# Designing an antibody against the ClpX zinc finger

The surface this antibody Fv covers combines a charged loop, an acidic helix and a more hydrophobic stretch. It belongs to the C4-type zinc finger of ClpX from Actinomycetes. All structures are modeled, and every effect on binding is an estimate that no experiment has tested.

Target sequence: MPDTWIDNVRCSFCHKKATDVEKVIAGPGVHICNECVGLCNDILETAQSEPSEPRLPMWESMTDEQILDHLPKIAAVQAQVDDNLREWVAQLRTRDVSWERVGAALGMTRQSAWERFRSDI

Starting design: VH: EVQLVESGGGLIQPGGSLRLSCSASEFTISDYDMTWVRQAPGKGLEWVSIIRYNNKTHYADSVKGRFSISRDDSRNTLYLQMNSLRAEDTAVYYCAREYGPAGSPSSGDGFDIWGQGTMVTVSS VL: QSALTQPPSASGSPGQSVTISCTGTRSDVGKLGYVSWYQQHPGKAPKLIISESSKRPSGVPARFSGSKSGNRASLTVSGLQTEDEADYYCSSLDNTGRRTVFGTGTKVTVL

Folding the sequences together gives this model.
């Protein structure tokens, strides 16, 4: 159900829960909250000297304890992406795409693809 | 002591200009998003303007085009240039530091350090 | 979120609890993001007392607590003391994530 689903997701950019932001926009396995959309717009609109690529600041201002406390949030986002990959593979299986083709797309053997995804399909 | 001190307030006629300063002590302002908030006599708090760590600025609609926020990193000082002042701009002006260093995953919620404010009175 | 509505006043006797609401009134909003709360004594600058809807910054007494559900946040002052008499404001980001909105303010009186 959409409401329970919304409560369980985290923004892929700032890692805040959907319940802690006004709005979350879903993509394939990734999510972005309204606050991160605003920050991204600010970054893109700013004429500035950037090192190599524009990015959000990450751990630069965090203590070791803050980083450790943040790891579970990153792991939750990793799980969200993995769950979405499983959904895409499941869709291919409903279309009778062979495990050999799934494996080739993911750079793994037919057996490895079957083992990784069989419990969900 | 981590501190913000505003200055530059005063009495000015409508249409006049005034520049507010906010000096920061014991932290580097360029590491934070910095904000101006005002409070008219007997009224509530009103957000005025922000300058982000990457120099992007935003303004309340009531001041856009008339006010300009800036900072001087070498002096560790935030500024608010106020032009075309109106009677409704009369308020105490506070500078404030956003909670947590700019751009961290925890940033963007709340103001943990405030100055004591400087009074701007726009009256003929 | 263009507006945050608070009751204009609240009161309690010493030792009692007072709860202040902060409600998002923009019609397309089902929930608030993080909410912060500020205490302001007359003639003084605001002071942050709750961040991230429920966290107390260092030095804030434990009798202050915050919560949030849906489009409503609450600040509770338990064990009310005379120095808690002040104006209280909530705050949150607007829907663009680029601007801050303050609540209308609540005057707390200790009877």
């Amino acid at each position: 159900m959409p409401d329970t689903w919304i409560d369980n997701v985290r923004c892929s950019f700032c890692h805040k829960k959907a319940t802690d932001v006004e709005k979350v926009i879903a993509g394939p396995g990734v999510h972005i909250c309204n606050e991160c959309v605003g920050l991204c717009n600010d970054i893109l609109e700013t004429a500035q000297s950037e090192p190599s690529e524009p990015r959000l600041p990450m751990w630069e201002s965090m203590t070791d304890e803050q980083i450790l406390d943040h790891l579970p949030k990153i792991a939750a986002v990793q799980a969200q992406v993995d769950d979405n990959l499983r959904e895409w593979v499941a869709q291919l299986r409903t279309r009778d795409v062979s495990w050999e083709r799934v494996g080739a797309a993911l750079g793994m053997t037919r057996q490895s693809a079957w083992e990784r995804f069989r419990s969900d399909i | 002591e981590v501190q913000l001190v505003e200055s530059g307030g005063g009495l000015i006629q409508p249409g006049g200009s005034l520049r507010l300063s906010c000096s920061a002590s014991e932290f580097t302002i360029s590491d934070y998003d910095m904000t101006w908030v005002r409070q008219a006599p007997g009224k509530g708090l009103e957000w005025v303007s922000i300058i982000r760590y990457n120099n992007k600025t935003h303004y309340a609609d009531s001041v856009k085009g008339r006010f300009s926020i800036s900072r001087d990193d070498s002096r560790n000082t935030l500024y608010l240039q106020m032009n075309s002042l109106r009677a409704e701009d009369t308020a105490v002006y506070y500078c404030a530091r956003e909670y947590g260093p700019a751009g961290s995953p925890s940033s963007g919620d709340g103001f943990d350090i405030w100055g004591q404010g400087t009074m701007v009175t726009v009256s003929s | 979120q263009s507006a945050l509505t608070q009751p204009p006043s609240a009161s309690g006797s010493p030792g009692q609890s007072v709860t202040i609401s902060c409600t998002g009134t923009r019609s397309d909003v089902g929930k608030l993001g993080y909410v912060s709360w500020y205490q302001q004594h007359p003639g003084k600058a605001p002071k942050l007392i709750i961040s991230e809807s429920s966290k107390r910054p260092s030095g804030v007494p434990a009798r202050f607590s915050g919560s949030k559900s849906g489009n409503r946040a609450s600040l509770t002052v338990s064990g009310l003391q005379t120095e808690d008499e002040a104006d209280y404001y909530c705050s949150s980001l607007d829907n663009t994530g680029r601007r801050t909105v303050f609540g209308t303010g609540t005057k707390v009186t200790v009877l």

H: and L: mark heavy- and light-chain residues, numbered sequentially along each chain; target residues have no prefix. Each candidate modifies the incumbent, the best design so far.

## H:M34V/L:Y34W/L:S54D

Problem: Is H:M34V/L:Y34W/L:S54D neutral as far as binding goes?

Solution: No, it is predicted to be very detrimental. L:Y34 lies against K16 and D20, pairing backbones with D20, while the other two positions lack steady contacts. The candidate has no reliable pose, so the cause is unclear. The starting design stays.

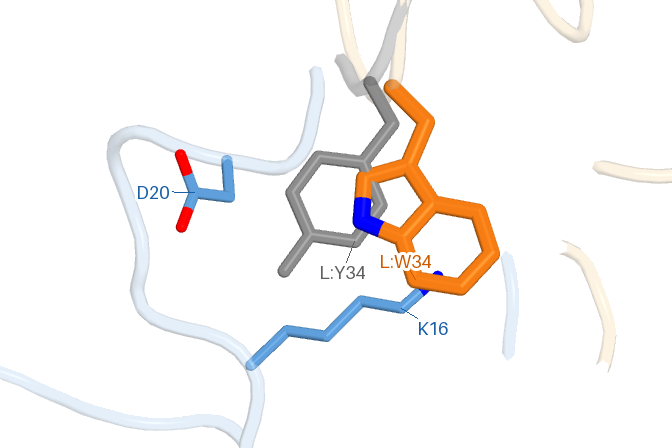
L:Y34W overlaid on the earlier pose, with the old side chain gray, the new one orange and target residues K16 and D20 blue. The close-ups each come from a single predicted structure, whose polar contacts are dashed; only those that persist from model to model count as bonds in the text.

## H:R52L/H:P101T/L:Y34H

Problem: Should I expect H:R52L/H:P101T/L:Y34H to leave binding intact, or alter it?

Solution: Expect much weaker binding; the incumbent stays. Leucine cannot reproduce the H:R52 salt bridge to D42, and the other changes replace residues touching S61, K16 and D20. Without a dependable pose, blame cannot be assigned.

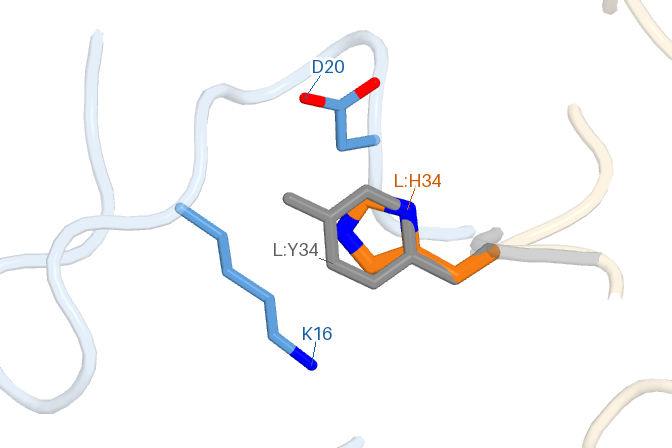
L:Y34H overlaid on the earlier pose beside K16 and D20.

## H:P105F/L:G30R/L:K31R

Problem: Should H:P105F/L:G30R/L:K31R bind worse than the incumbent?

Solution: No, it is predicted to bind better, and becomes the incumbent. L:R31 hydrogen-bonds to the A18 and V21 backbones, where lysine reached that of E22; arginine's multiple donors plausibly suit this loop. H:F105 meets F13 and C14 instead of proline's M62 and H70, and L:R30 has no steady partner. No change earns sole credit.

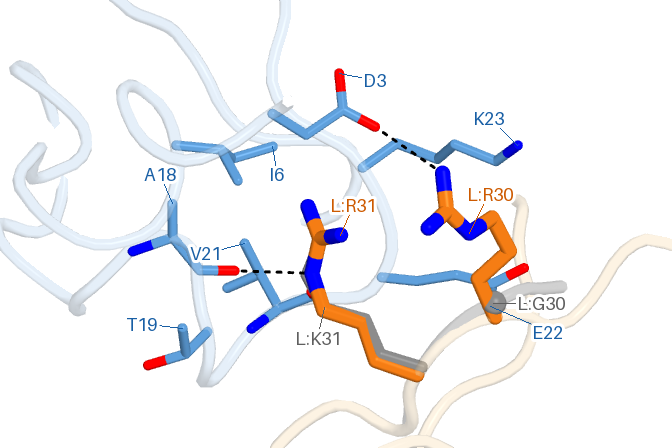
L:K31R/L:G30R with A18, T19, V21 and E22.

## H:E98G/H:A102Y/L:Y34W

Problem: Is H:E98G/H:A102Y/L:Y34W neutral for binding?

Solution: Yes, roughly neutral in the prediction, so the incumbent stays. L:W34 keeps tyrosine's contacts and adds a hydrogen bond to D20, but L:K68 loses its D20 salt bridge and H:R52 its D42 packing, perhaps offsetting that. H:Y102 only grazes P57 and S61; H:G98 has no steady contact.

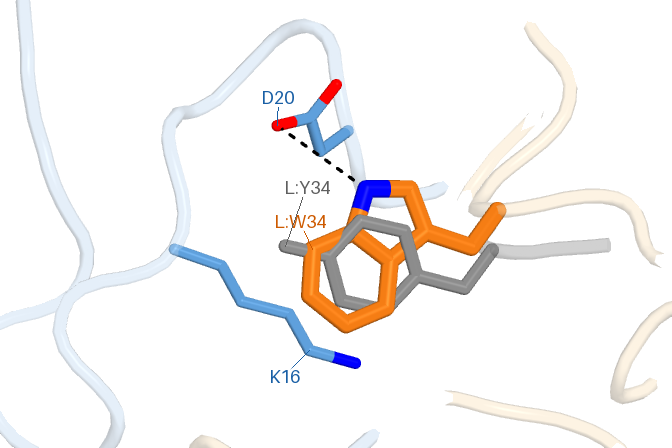
L:Y34W with K16 and D20.

## H:R52Y/H:D109S/L:Y34W

Problem: Should H:R52Y/H:D109S/L:Y34W preserve binding, or change it?

Solution: Change it for the better, the model predicts, and all three carry forward. L:W34 again adds its D20 bond. H:Y52 gives up the D42 salt bridge, which thus seems dispensable, and H:S109 loses a faint K16 contact. L:R98 gains L39 packing but loses its E45 salt bridge. These mixed contacts do not identify the cause.

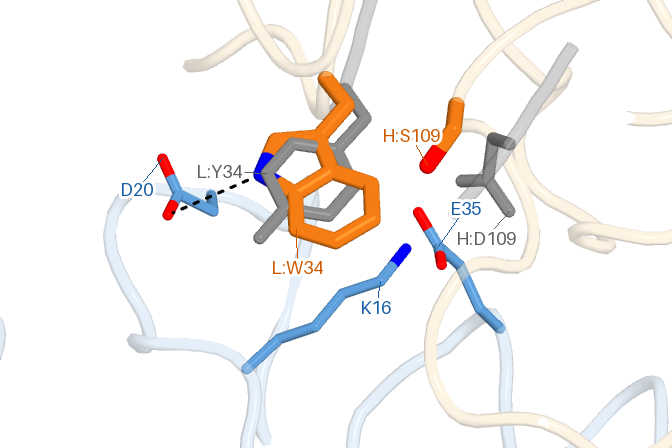
L:Y34W/H:D109S with K16, D20 and E35.

## H:G103P/L:W34Y/L:N95S

Problem: Would H:G103P/L:W34Y/L:N95S bind worse than the incumbent?

Solution: No, predicted binding is about the same, and the incumbent remains. H:P103 rests more fully on P57, while L:Y34 drops the extra D20 bond. L:S95 keeps the bond to N34, which uses backbone and so may tolerate a different side chain.

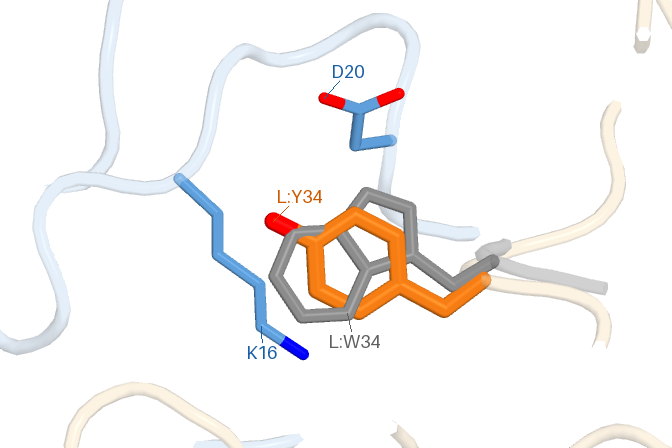
L:W34Y with K16 and D20.

## H:N54K/H:S107R/L:L93Y

Problem: Is H:N54K/H:S107R/L:L93Y a neutral combination?

Solution: No, it is predicted to be detrimental and is dropped. H:K54 gains an E50 salt bridge and H:R107 retains the backbone bond to K16, but L:Y93 largely loses leucine's E35 packing. The binder shifts, breaking the bonds from H:H58 to D42 and L:N95 to N34, which may outweigh the gains.

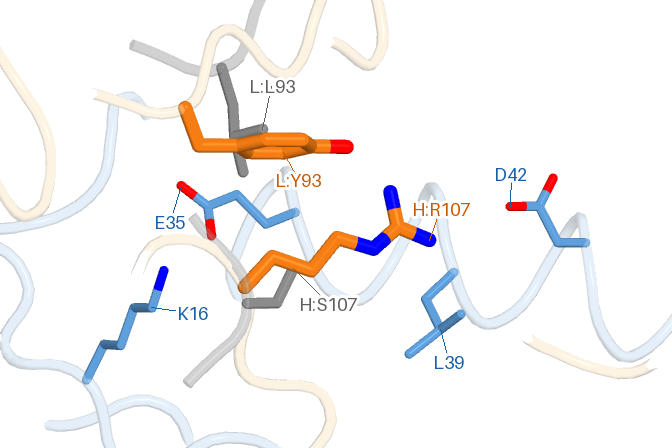
H:S107R/L:L93Y with K16, E35, L39 and D42.

## H:Y53F/H:N54L/L:R31K

Problem: Should I expect H:Y53F/H:N54L/L:R31K to leave binding intact?

Solution: Expect weaker binding; the incumbent stays. H:F53 trades P57 for L39, I43 and L56, and H:L54 settles against T46. L:K31 keeps the A18 backbone bond but loses those to V21 and E22, possibly costing more than the hydrophobic packing returns.

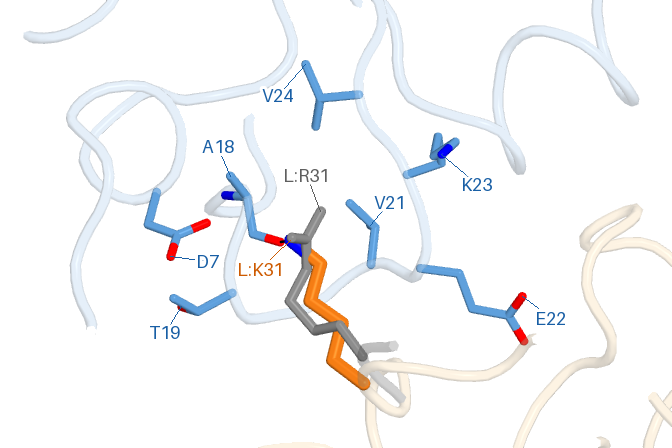
L:R31K with A18, T19, V21 and E22.

## H:S107W/L:W34F/L:R98E

Problem: Should H:S107W/L:W34F/L:R98E bind worse than the incumbent?

Solution: Yes, far worse by prediction, so it is discarded. No trustworthy pose emerges. L:R98 lies along G38 and L39 and pairs with D42, which glutamate would probably repel. L:F34 also lacks tryptophan's side-chain donor, and H:W107 adds bulk near K16.

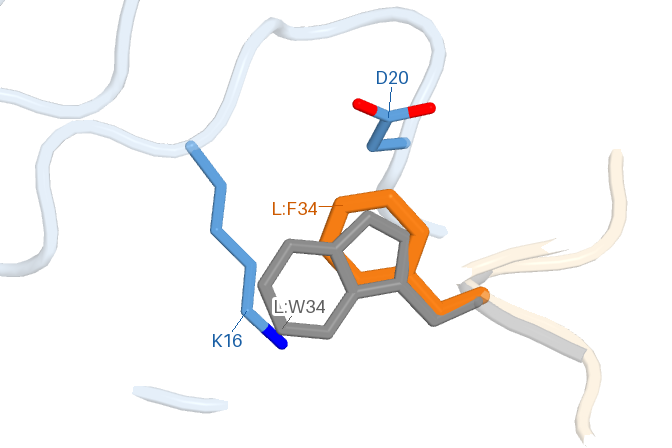
L:W34F overlaid on the earlier pose beside K16 and D20.

## H:F105L/L:R30M/L:L32F

Problem: Is H:F105L/L:R30M/L:L32F neutral for binding?

Solution: No, it is computed to be very detrimental and is dropped. In the incumbent, H:F105 touches C14, M58, M62 and H70, while the two light-chain positions make little contact. Lost aromatic packing is plausible, but the candidate cannot be placed reliably.

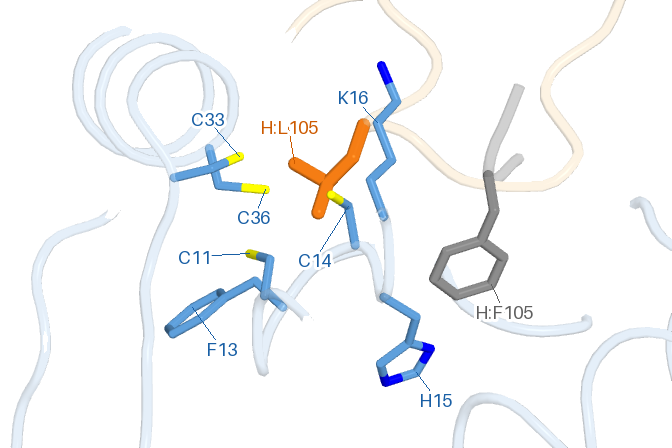
H:F105L overlaid on the earlier pose near F13, C14 and K16.

## H:H58K/L:G33M/L:L93P

Problem: Should H:H58K/L:G33M/L:L93P leave binding intact, or alter it?

Solution: Predicted binding falls sharply, and the incumbent stays. H:K58 turns a D42 hydrogen bond into a salt bridge and L:M33 reaches V21 and E35, but L:P93 loses E35. The binder moves and L:W34 loses its backbone pairing with D20, suggesting that replacing glycine or introducing proline distorts these loops.

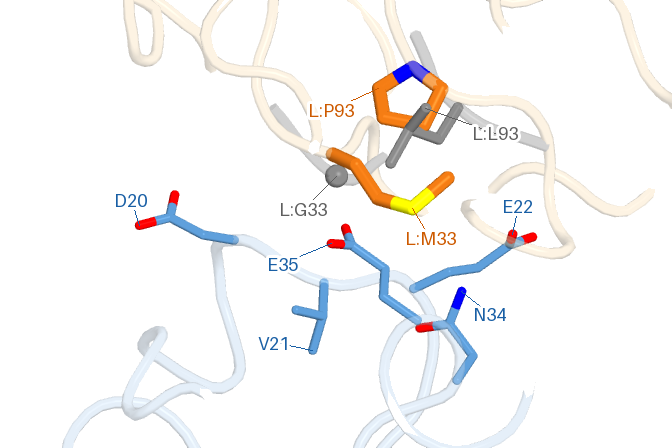
L:G33M/L:L93P with D20, V21 and E35.

## H:D33S/H:E98G/H:A102Y

Problem: Would H:D33S/H:E98G/H:A102Y bind worse than the incumbent?

Solution: No, it is expected to bind better and takes over. Where alanine only brushes S61, H:Y102 covers M62 and H70 and hydrogen-bonds to H70. H:P101 gains a backbone bond to S61. The other changes remove acids without steady contacts, perhaps helping near an acidic target. H:E98G/H:A102Y also appears in an earlier neutral candidate, so context seems to matter.

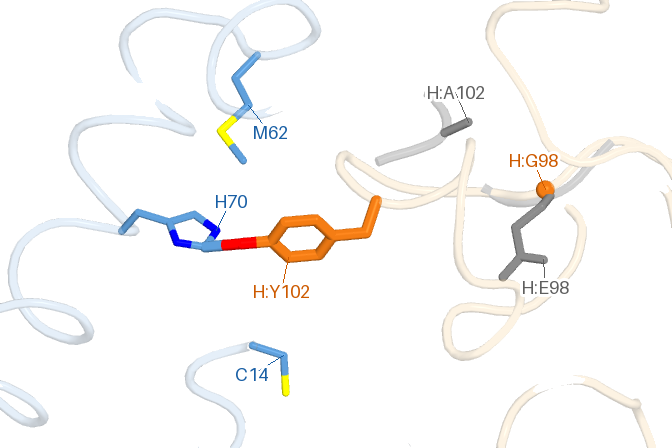
H:A102Y/H:E98G with C14, M62 and H70, the old binder overlaid on the new pose.

## H:P101Q/H:F105L/L:R31D

Problem: Is H:P101Q/H:F105L/L:R31D a neutral combination?

Solution: No, it is predicted to be highly detrimental and is discarded. Aspartate cannot donate arginine's hydrogen bonds and may repel E22. The heavy-chain changes also endanger packing on M62, Q66, L39, L56 and P57. No convincing pose is available to test these explanations.

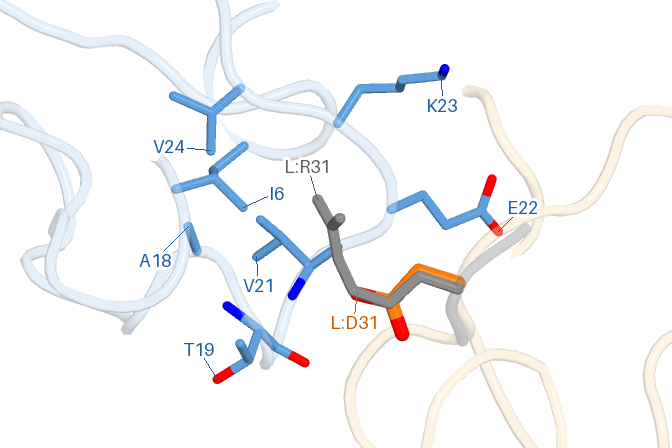
L:R31D overlaid on the earlier pose near A18, V21 and E22.

## H:Y53L/L:R31K/L:W34F

Problem: Should I expect H:Y53L/L:R31K/L:W34F to preserve binding, or change it?

Solution: Expect a change for the worse; the incumbent remains. H:L53 leaves P57, L:F34 loses the extra D20 bond, and H:Y102 releases M62 and H70. L:D28 also approaches the like-charged E22. Here L:K31 retains arginine's backbone bonds, so those cannot explain the decline.

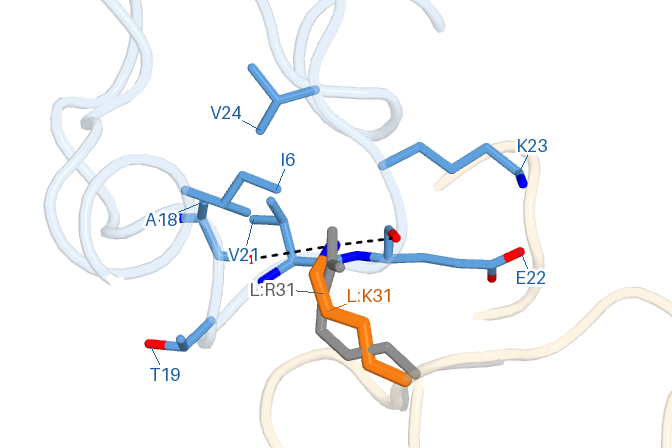
L:R31K with A18, T19, V21 and E22.

## H:N54Q/H:H58R/L:R30M

Problem: Should H:N54Q/H:H58R/L:R30M bind worse than the incumbent?

Solution: Yes, modeled binding is far worse, and it is dropped. H:R58 replaces histidine's D42 hydrogen bond with a salt bridge, H:Q54 merely skims E50, and L:M30 has no steady partner. H:P101 loses its S61 bond, but the contacts hardly explain so large a fall.

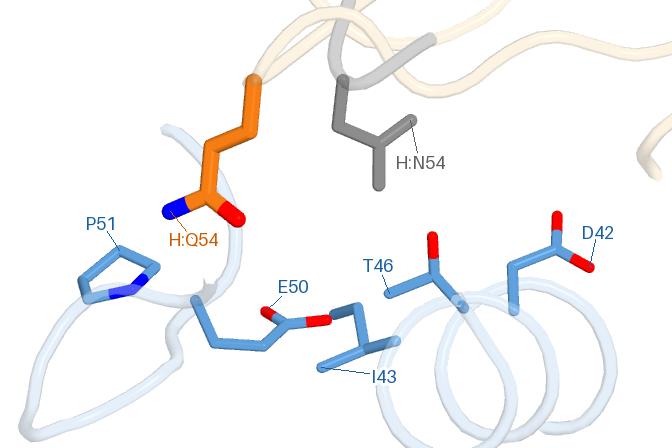
H:N54Q with D42, I43, T46 and E50.

## H:S104R/L:L32V/L:D94F

Problem: Is H:S104R/L:L32V/L:D94F neutral as far as binding goes?

Solution: No, it is predicted to be very detrimental, and the incumbent stays. Unlike serine, H:R104 bonds to the F13 and P57 backbones and occupies L39 and L56. However, H:F105 moves off that patch and H:P101 loses M62, suggesting competition for space. The light-chain positions make only glancing contacts before and after.

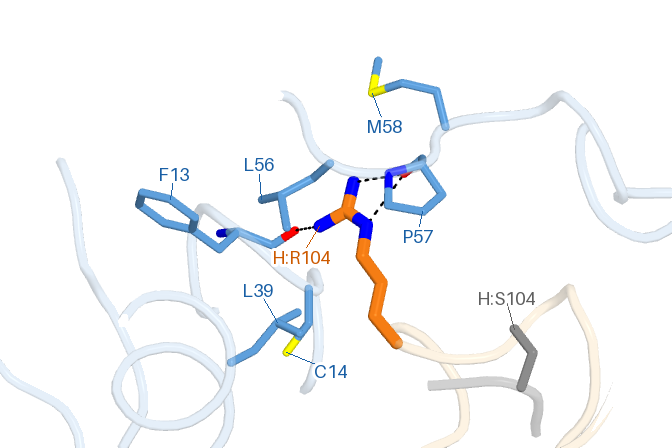
H:S104R with F13, L39, L56 and P57, the old binder overlaid on the new pose.

## What the target wants

The best design carries H:D33S/H:R52Y/H:E98G/H:A102Y/H:P105F/H:D109S and L:G30R/L:K31R/L:Y34W. It is predicted to bind far better than the start, with moderate confidence in its interface.

Final design: VH: EVQLVESGGGLIQPGGSLRLSCSASEFTISDYSMTWVRQAPGKGLEWVSIIYYNNKTHYADSVKGRFSISRDDSRNTLYLQMNSLRAEDTAVYYCARGYGPYGSFSSGSGFDIWGQGTMVTVSS VL: QSALTQPPSASGSPGQSVTISCTGTRSDVRRLGWVSWYQQHPGKAPKLIISESSKRPSGVPARFSGSKSGNRASLTVSGLQTEDEADYYCSSLDNTGRRTVFGTGTKVTVL

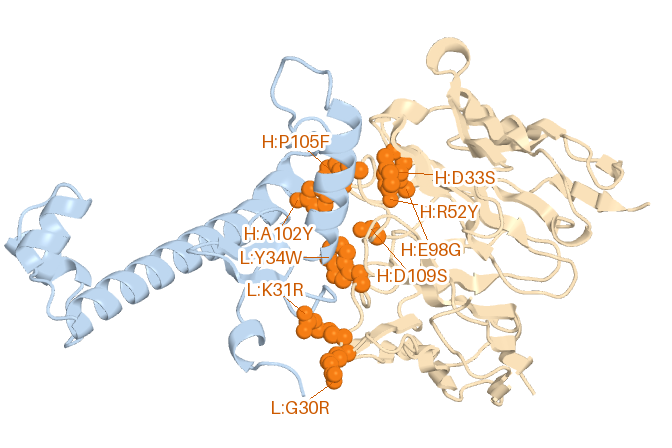
The final complex, target pale blue and binder pale orange, with side chains that differ from the start as orange spheres.

Because the changes come in groups, individual preferences are inferences. At the charged loop, the predictions favor hydrogen-bond donors: L:R31 for the exposed backbone and L:W34 for D20, although tyrosine appears a workable substitute for tryptophan. L:R26 pairs with E22.

Along the acidic helix, they favor positive H:K56 and L:R98 facing E45 and D42, histidine at H:58, and leucine at L:93 against E35. On the more hydrophobic stretch they favor rings: H:Y53 on P57, H:P101 and H:Y102 around M62, and H:F105, whose partners vary between models.

The predictions disfavor candidates with acids at L:31 or L:98, leucine at H:105, or replacements of H:N54 or L:L93. Extra salt bridges are no guarantee: candidates with lysine or arginine at H:58 gain one and still fare far worse.